Scientist: The target is a bacterial ferrous iron transporter FeoA-like domain-containing protein: MKELNLLQAELGRNFVIEKIDLDKESKLRLHTMGIHARNIYVKTGGNSASPVLISNVSNMSTPIALGQNLASNIYISYIHAPH

The starting antibody Fv, numbered sequentially along each chain, is: VH: QVQLVQSGAEVKETGESLNISCKVSGNSITLLPISWVRQMPGNGLEWMGRIFPVLSETNYRPSFQGHVTISADKSTSTAYLQWRSLKASDTAMYYCARQYDESDGGGPGSDGLAIWGQGTMVTVSS VL: EIVMTQSPLTLPVTPGAPASISCRSSQSRLDSSGNPDLDWYLQKPGQSPQLLIYLDVVRASGVPDRFSGSGSGTDFTLKISRVEAEDVGVYYCMQDDETLDFGQGTRLEIK

Modelled complex:
């Protein structure tokens, strides 16, 4: 297990979206919602049994709700704190 | 508006080292990945590699790995492309590029390389 | 790492006429690390490249609607509904996967 997906992400930790492994129609929908590859987010809600809530850290936007199928195909990496 | 401002043109000899820079200017608070793209005289665009500063990750096109080093200084929002020993074939225009982010202050973000530096011409004579 | 093949390599066009540029990937989506995205870039004479299209079909901000992208799988097309003099330059496709792979370029000329 090498890749961490958004469904597995810890609440309250900042992460970057490394890639979105979904069909193009789904990627276009996510793009319209403000979800972009290589952007920085924080998970504010959800677990393996509920919808995932994320917010873009750069603009502190309204949380975006994602179904578990979408979230399981969005791959992330946690951000290390700046020194 | 956010800009990528590159260091000036360089004229070097084979075997010399070189470090060129790409500074993010403006009110960007995001350290998005920065790519380096080479364009040899009369030729097309060639992606060399990318640094993702917040992850401390660097990805290279295999043909460039070991020949160049890509790095970044987060405190100055500057990415670097470095050679330890230049070759004549390193003569080219070098661009840095990154995606546009909503926090850059101009509209919706893009997943493509929407922001490009002005280019740094490197000339290496033997 | 994949090869992106553009066709034609040189495209002379009468002003006002439509233009079409093809881009083919050497790698299917099944062989890539996911569903890679296809971008189109224009480099006007003496300028840095500029983004035209990303996510196969999305126009970048400020790009006129006469530019459109289409395609899927390994075959992609950029269309310009009516070519204008300012459209002169070299067009590159680029597949965004584990590496970013540019096509060799298509030089659009006004005849």
């Amino acid at each position: 297990m090498k890749e961490l997906n958004l469904l597995q992400a810890e609440l309250g930790r900042n992460f970057v979206i490394e890639k979105i492994d979904l069909d193009k129609e789904s990627k276009l929908r996510l793009h319209t919602m403000g979800i972009h590859a290589r952007n920085i987010y924080v998970k504010t809600g959800g677990n393996s049994a509920s919808p995932v809530l994320i917010s873009n850290v750069s603009n502190m936007s309204t949380p975006i709700a994602l179904g578990q199928n979408l979230a399981s195909n969005i791959y992330i990496s946690y951000i290390h704190a700046p020194h | 508006q956010v800009q990528l401002v590159q260091s000036g043109a360089e004229v070097k000899e084979t075997g010399e080292s070189l470090n060129i820079s790409c500074k993010v200017s403006g009110n960007s608070i995001t350290l998005l990945p920065i790519s380096w793209v080479r364009q040899m005289p009369g030729n097309g665009l060639e992606w060399m590699g990318r640094i993702f500063p917040v992850l401390s990750e660097t990805n290279y096109r295999p043909s460039f790995q070991g020949h160049v080093t890509i790095s970044a200084d987060k405190s100055t929002s500057t990415a670097y492309l470095q050679w330890r020993s230049l070759k004549a074939s390193d003569t080219a225009m070098y661009y840095c590029a990154r995606q546009y982010d909503e926090s850059d202050g101009g509209g919706p973000g893009s997943d493509g390389l929407a922001i490009w530096g002005q280019g740094t011409m490197v000339t290496v004579s033997s | 790492e994949i090869v992106m093949t553009q066709s034609p390599l040189t495209l002379p066009v009468t002003p006002g006429a439509p233009a079409s540029i093809s881009c083919r990937s050497s790698q299917s989506r099944l062989d890539s690390s996911g569903n890679p995205d296809l971008d189109w870039y224009l480099q006007k004479p003496g300028q840095s490249p500029q983004l035209l299209i990303y996510l196969d079909v999305v126009r970048a901000s400020g790009v006129p609607d006469r530019f459109s992208g289409s395609g899927s799988g390994t075959d992609f097309t950029l269309k310009i509904s009516r070519v204008e003099a300012e459209d002169v330059g070299v067009y590159y496709c680029m597949q965004d996967d584990e590496t970013l792979d540019f096509g060799q370029g298509t030089r659009l000329e006004i005849k």

Colleague: All structures and binding effects here are computed predictions, not laboratory measurements.

Scientist: What do VH G109F and VL D56A do to the predicted strength of the complex?

Colleague: They weaken it greatly. In the starting design, VH Gly109's backbone hydrogen-bonds to target His31, and VL Asp56 forms a salt bridge with target Lys24. The mutant has no reliable pose. Phenylalanine may crowd the loop, and alanine cannot pair with lysine, but either could be responsible.

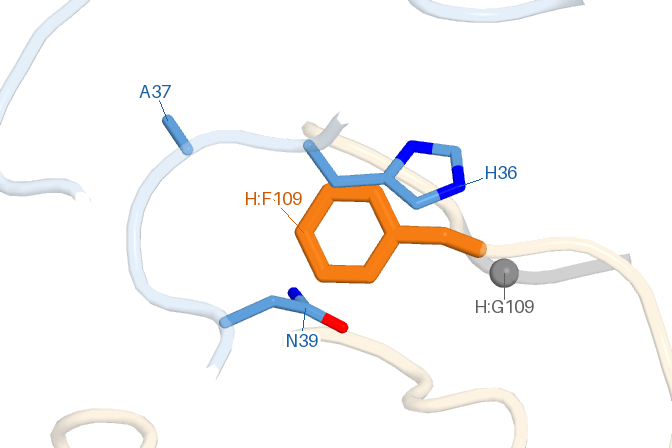
VH G109F is overlaid on the earlier pose near target His36, Ala37 and Asn39, with the old side chain gray, the new orange and the target blue. In every panel, a dashed line is a polar contact in that particular model; the text counts only contacts that most of the models share.

Scientist: Would you keep VH L32P or drop it?

Colleague: Drop it; predicted binding suffers badly. Leu32 in CDR-H1 only grazes target Arg38 and Asn39, yet proline leaves no dependable pose. Its restricted backbone may distort the loop.

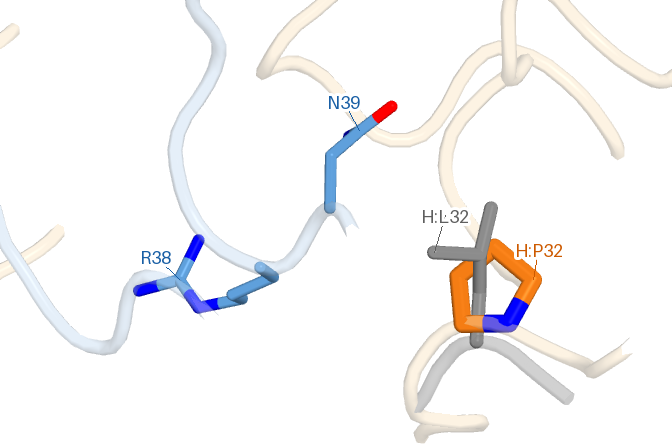
VH L32P is overlaid on the earlier pose beside target Arg38 and Asn39.

Scientist: Do VH I29V, VH L32I and VL Y54W damage binding?

Colleague: They do, as modelled. VH Val29 loses a faint contact with target Ser58, and VH Ile32 brushes only Arg38. VL Trp54, in the framework, still lies against target His31 but loses tyrosine's hydrogen bond to it, a plausible cost.

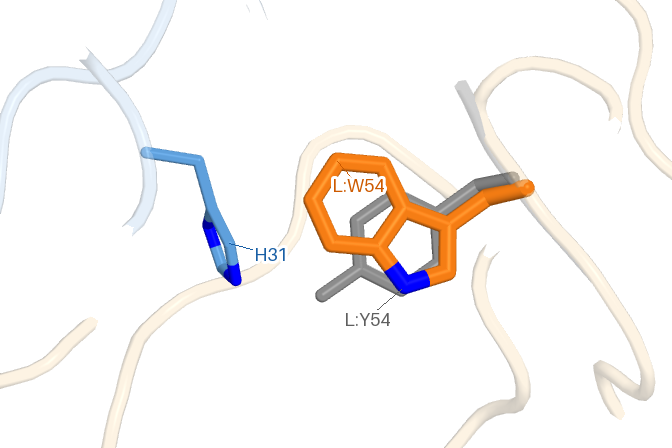
VL Y54W is shown with target His31.

Scientist: What's the predicted effect of VH F52H, VH S103A and VL N35S?

Colleague: Positive, so this becomes the current lead. VH His52 keeps target Val16 and trades Arg38 for Ile40, while VH Ala103 sits closer against target Ser58. VL Ser35 keeps a backbone hydrogen bond to target Lys27 but loses the bond to Leu22. VH Asp111 gains one to target Ala37's backbone. No single mutation can take the credit.

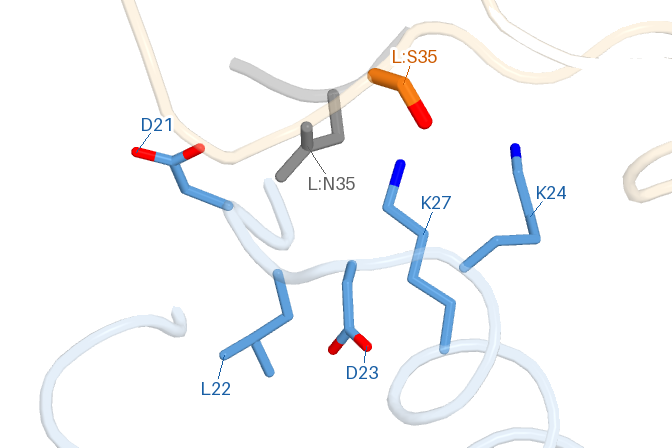
VL N35S is shown with target Asp21, Leu22, Asp23, Lys24 and Lys27.

Scientist: Up, down or flat for VH D111G, VL S35E and VL Y54F?

Colleague: Down, in the prediction. Glycine at VH 111 gives up hydrogen bonds to target His36 and Ala37, and VL Phe54 lacks the hydroxyl that bonded to target His31. VL Glu35 adds contact with target Lys24, and CDR-H3 finds new hydrogen bonds, apparently without compensating.

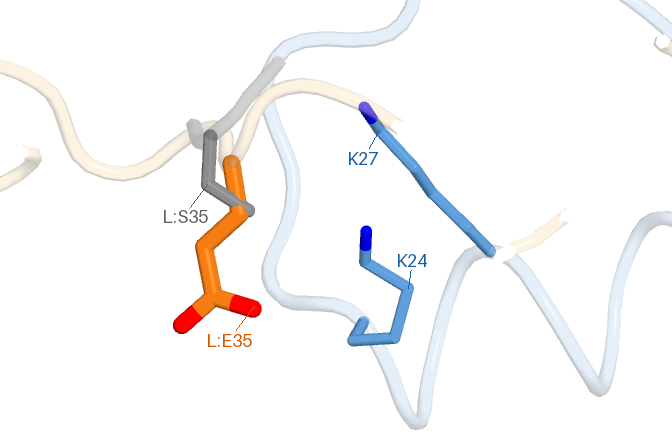
VL S35E is shown with target Lys24 and Lys27.

Scientist: Rank VH P33T with VL D96I against the current lead.

Colleague: The current lead is predicted to bind far more strongly. Its VH Pro33 rests against target Arg38, and its VL Asp96 forms a salt bridge with that arginine. The mutant has no trustworthy pose, perhaps because both partners change at once.

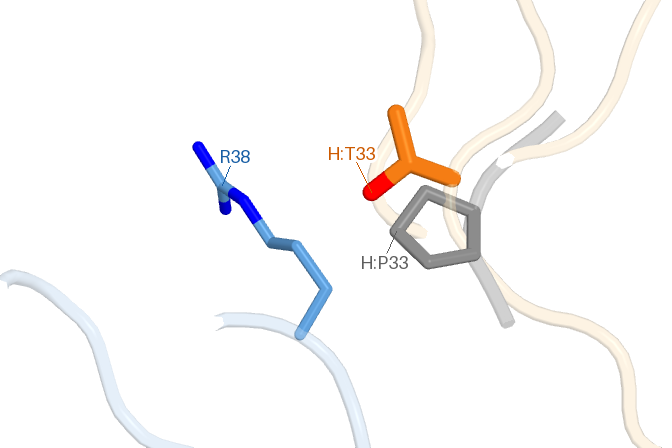
VH P33T is shown with target Arg38.

Scientist: What do VH R50H, VH D111E and VL S33W do to the complex?

Colleague: They're predicted to weaken it. VH His50 removes a positive charge near target Arg38, but also the contact with it. The longer VH Glu111 keeps the bond to target Ala37 and loses the one to His36. VL Trp33 gains packing against target Asp21, seemingly too little to offset those losses.

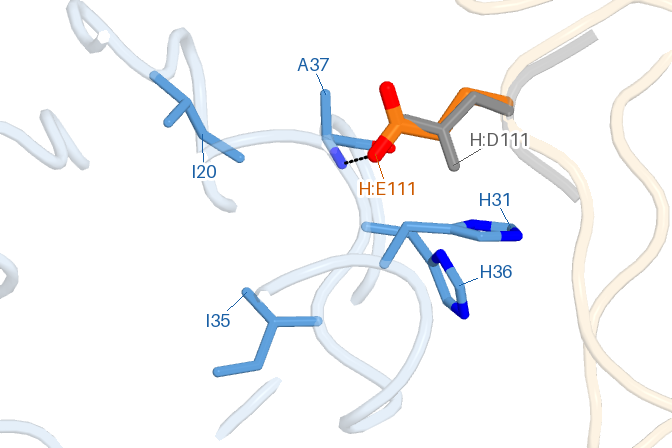
VH D111E is shown with target Ile20, His31, Ile35, His36 and Ala37.

Scientist: Keep or drop VH R50P, VH H52R and VL L55G?

Colleague: Drop them; modelled binding falls sharply, with no credible pose. In the current lead, VH Arg50 touches target Arg38, VH His52 meets Val16 and Ile40, and VL Leu55 covers Leu28 and His31. Proline could disturb the strand, arginine brings charge to a nonpolar patch, and glycine removes a packing side chain.

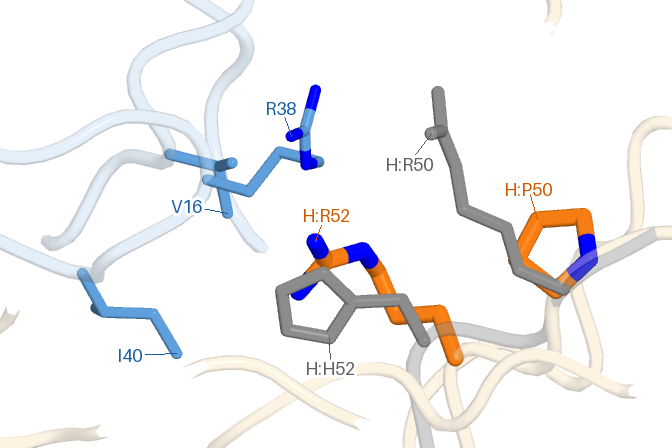
VH H52R and R50P are overlaid on the earlier pose near target Val16, Arg38 and Ile40.

Scientist: Is binding harmed by VH L55R, VH G109L and VL G34L?

Colleague: Severely, the prediction says, and the pose becomes uncertain. VH Leu55 had nonpolar partners in target Val16 and Ile79. VH Gly109 skimmed target His31 and His36, and VL Gly34's backbone bonded to target Asp21. Charge at the first site or bulk at either glycine could explain it.

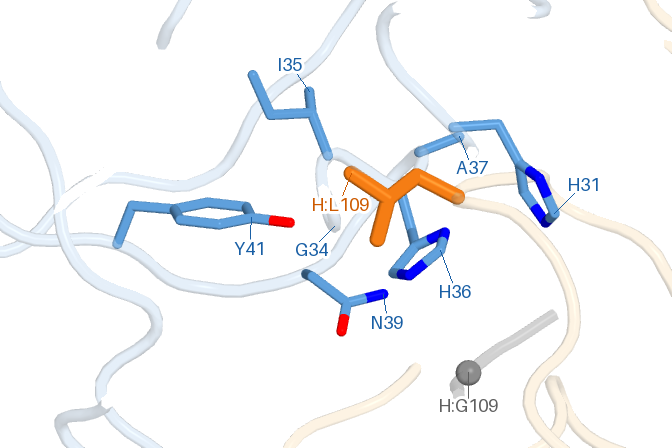
VH G109L is overlaid on the earlier pose near target His31, Gly34, Ile35, His36, Ala37, Asn39 and Tyr41.

Scientist: A verdict on VH R50D, VH Q99Y and VL D96F?

Colleague: Negative, with a large predicted loss. VH Asp50 might seem a natural partner for target Arg38, but makes no stable contact. VH Tyr99 loses glutamine's bond to target Ala37's backbone, and VL Phe96 loses the Arg38 salt bridge. A nearby opposite charge apparently can't replace well-placed polar contacts.

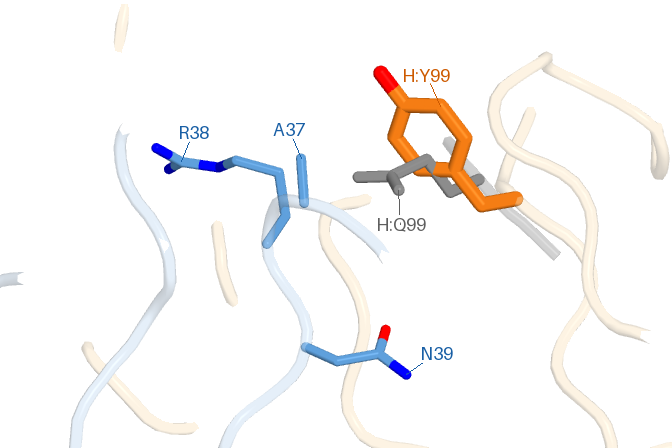
VH Q99Y is shown with target Ala37, Arg38 and Asn39.

Scientist: Does VH E57R send binding up, down or nowhere?

Colleague: Up, as computed, making it the current lead. Glu57 in CDR-H2 sat near target Glu18, like charge against like; arginine forms a salt bridge instead. That reversal probably explains the gain, which comes despite lost packing against target Ile40 and Ile79.

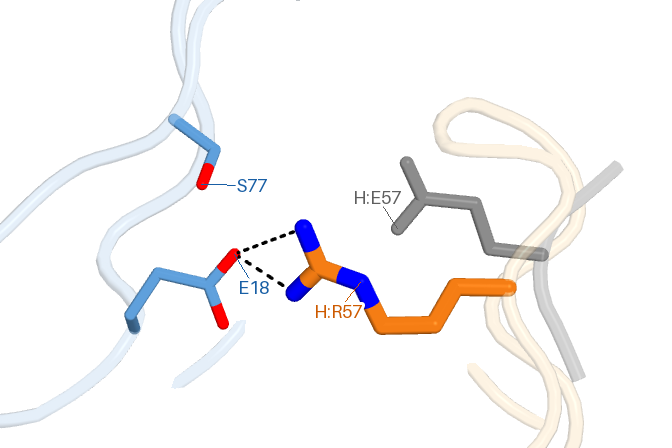
VH E57R is shown with target Glu18 and Ser77.

Scientist: Which binds more strongly, the current lead or a mutant with VH Y100R and VL G34S?

Colleague: The mutant is predicted stronger, so both mutations carry forward. VH position 100 has no lasting target contact with either residue. VL Ser34 packs against target Asp21 where glycine made a backbone hydrogen bond, and VH Glu102 switches its hydrogen bond from target Asn59 to His36. These contacts don't clearly explain the gain.

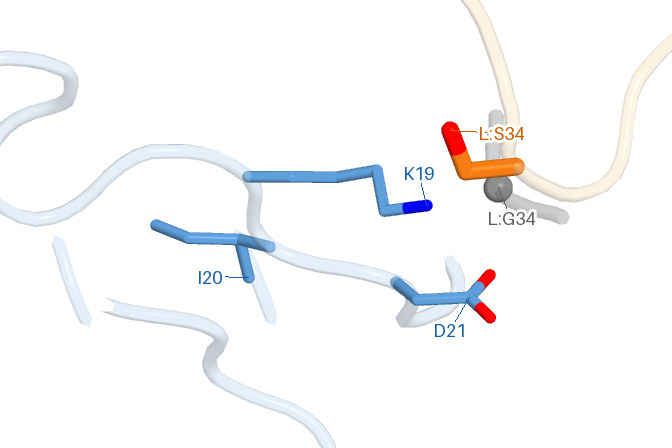
VL G34S is shown with target Lys19, Ile20 and Asp21.

Scientist: How do VH P53A, VH D101L and VL S33K affect the complex's strength?

Colleague: They raise it in the prediction, and all join the current lead. VH position 53 stays out of contact. VH Leu101 swaps a hydrogen bond to target Ser58 for packing, and VL Lys33 sits closer against target Asp21. VH Gln99 and Gly109 gain bonds to target Arg38 and His31 respectively, while some other contacts with Arg38 and His36 go. The cause could lie with any of the three.

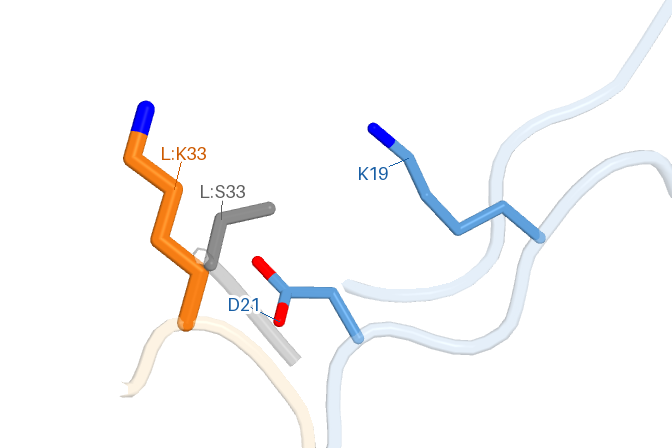
VL S33K is shown with target Lys19 and Asp21.

Scientist: Would you keep VH L32R with VL Y54M?

Colleague: No; expected binding drops steeply. VH Arg32 still meets target Asn39 but may bring unwelcome charge near Arg38. VL Met54 touches target His31 without tyrosine's hydrogen bond. VH Gln99's bond to Arg38 also disappears, as does packing against target Ile40 and Ser58.

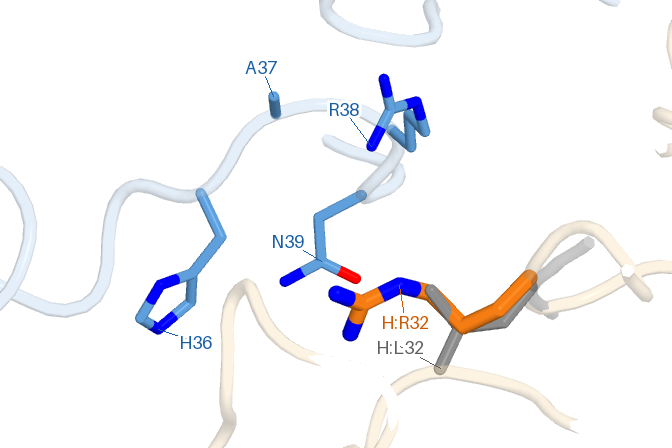
VH L32R is shown with target His36, Ala37, Arg38 and Asn39.

Scientist: Does the reversion VL K33S damage binding?

Colleague: It doesn't; predicted binding is about the same, and the current lead keeps Lys33. Serine only brushes target Asp21 and Asp23, so lysine's closer contact seems dispensable. That suggests the earlier gain owed more to VH P53A, D101L or both.

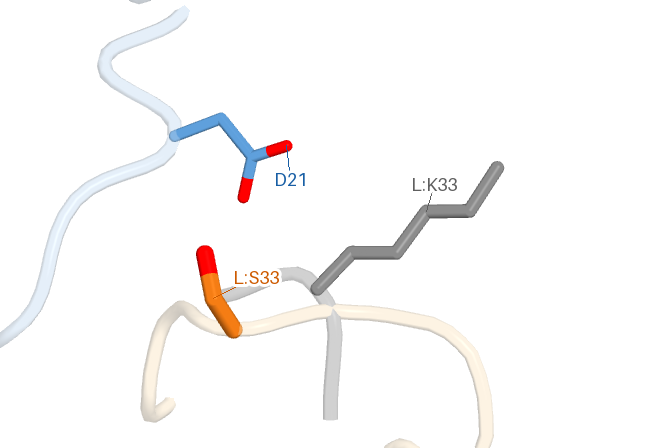
VL K33S is shown with target Asp21.

Scientist: Which design is best overall?

Colleague: The one with VH F52H, P53A, E57R, Y100R, D101L and S103A, plus VL S33K, G34S and N35S. It has a confidently modelled interface and is predicted to bind far better than the start.

Its sequence is: VH: QVQLVQSGAEVKETGESLNISCKVSGNSITLLPISWVRQMPGNGLEWMGRIHAVLSRTNYRPSFQGHVTISADKSTSTAYLQWRSLKASDTAMYYCARQRLEADGGGPGSDGLAIWGQGTMVTVSS VL: EIVMTQSPLTLPVTPGAPASISCRSSQSRLDSKSSPDLDWYLQKPGQSPQLLIYLDVVRASGVPDRFSGSGSGTDFTLKISRVEAEDVGVYYCMQDDETLDFGQGTRLEIK

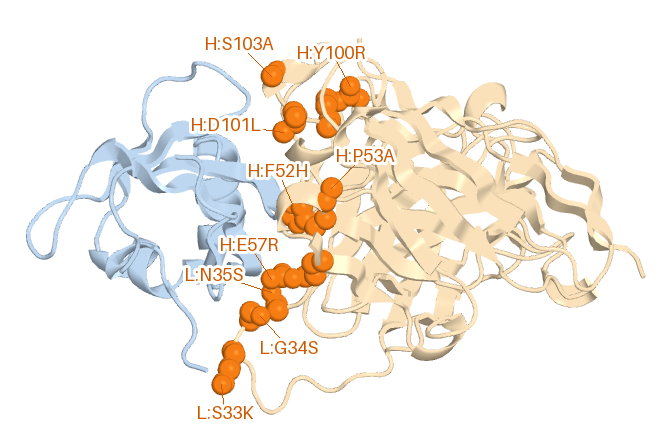
The final complex shows the target in pale blue, the binder in pale orange and side chains differing from the start as orange spheres.

Scientist: So what does this target want from a binder?

Colleague: The predictions favor complementary charges: arginine at VH 57 for target Glu18, the only isolated improvement, and aspartates at VL 96 for Arg38 and VL 37 and 56 for the helix bearing Lys24 and Lys27. They favor nonpolar packing from VH Val54 and Leu55 over target Val16, Ile40 and Ile79, and from VL Leu55 and Val57 over Leu28. Target His31 seems to suit VL Tyr54's ring and hydroxyl, while Ala37 and Arg38 take hydrogen bonds from VH Gln99 and Asp111, with VH Pro33 against Arg38.

They disfavor proline at VH 32 and, less certainly because those mutations came in groups, bulk at VH 109, arginine against the nonpolar patch, and replacing VH Arg50, VH Asp111, VL Tyr54 or VL Asp96. VL 33 accepts serine or lysine about equally.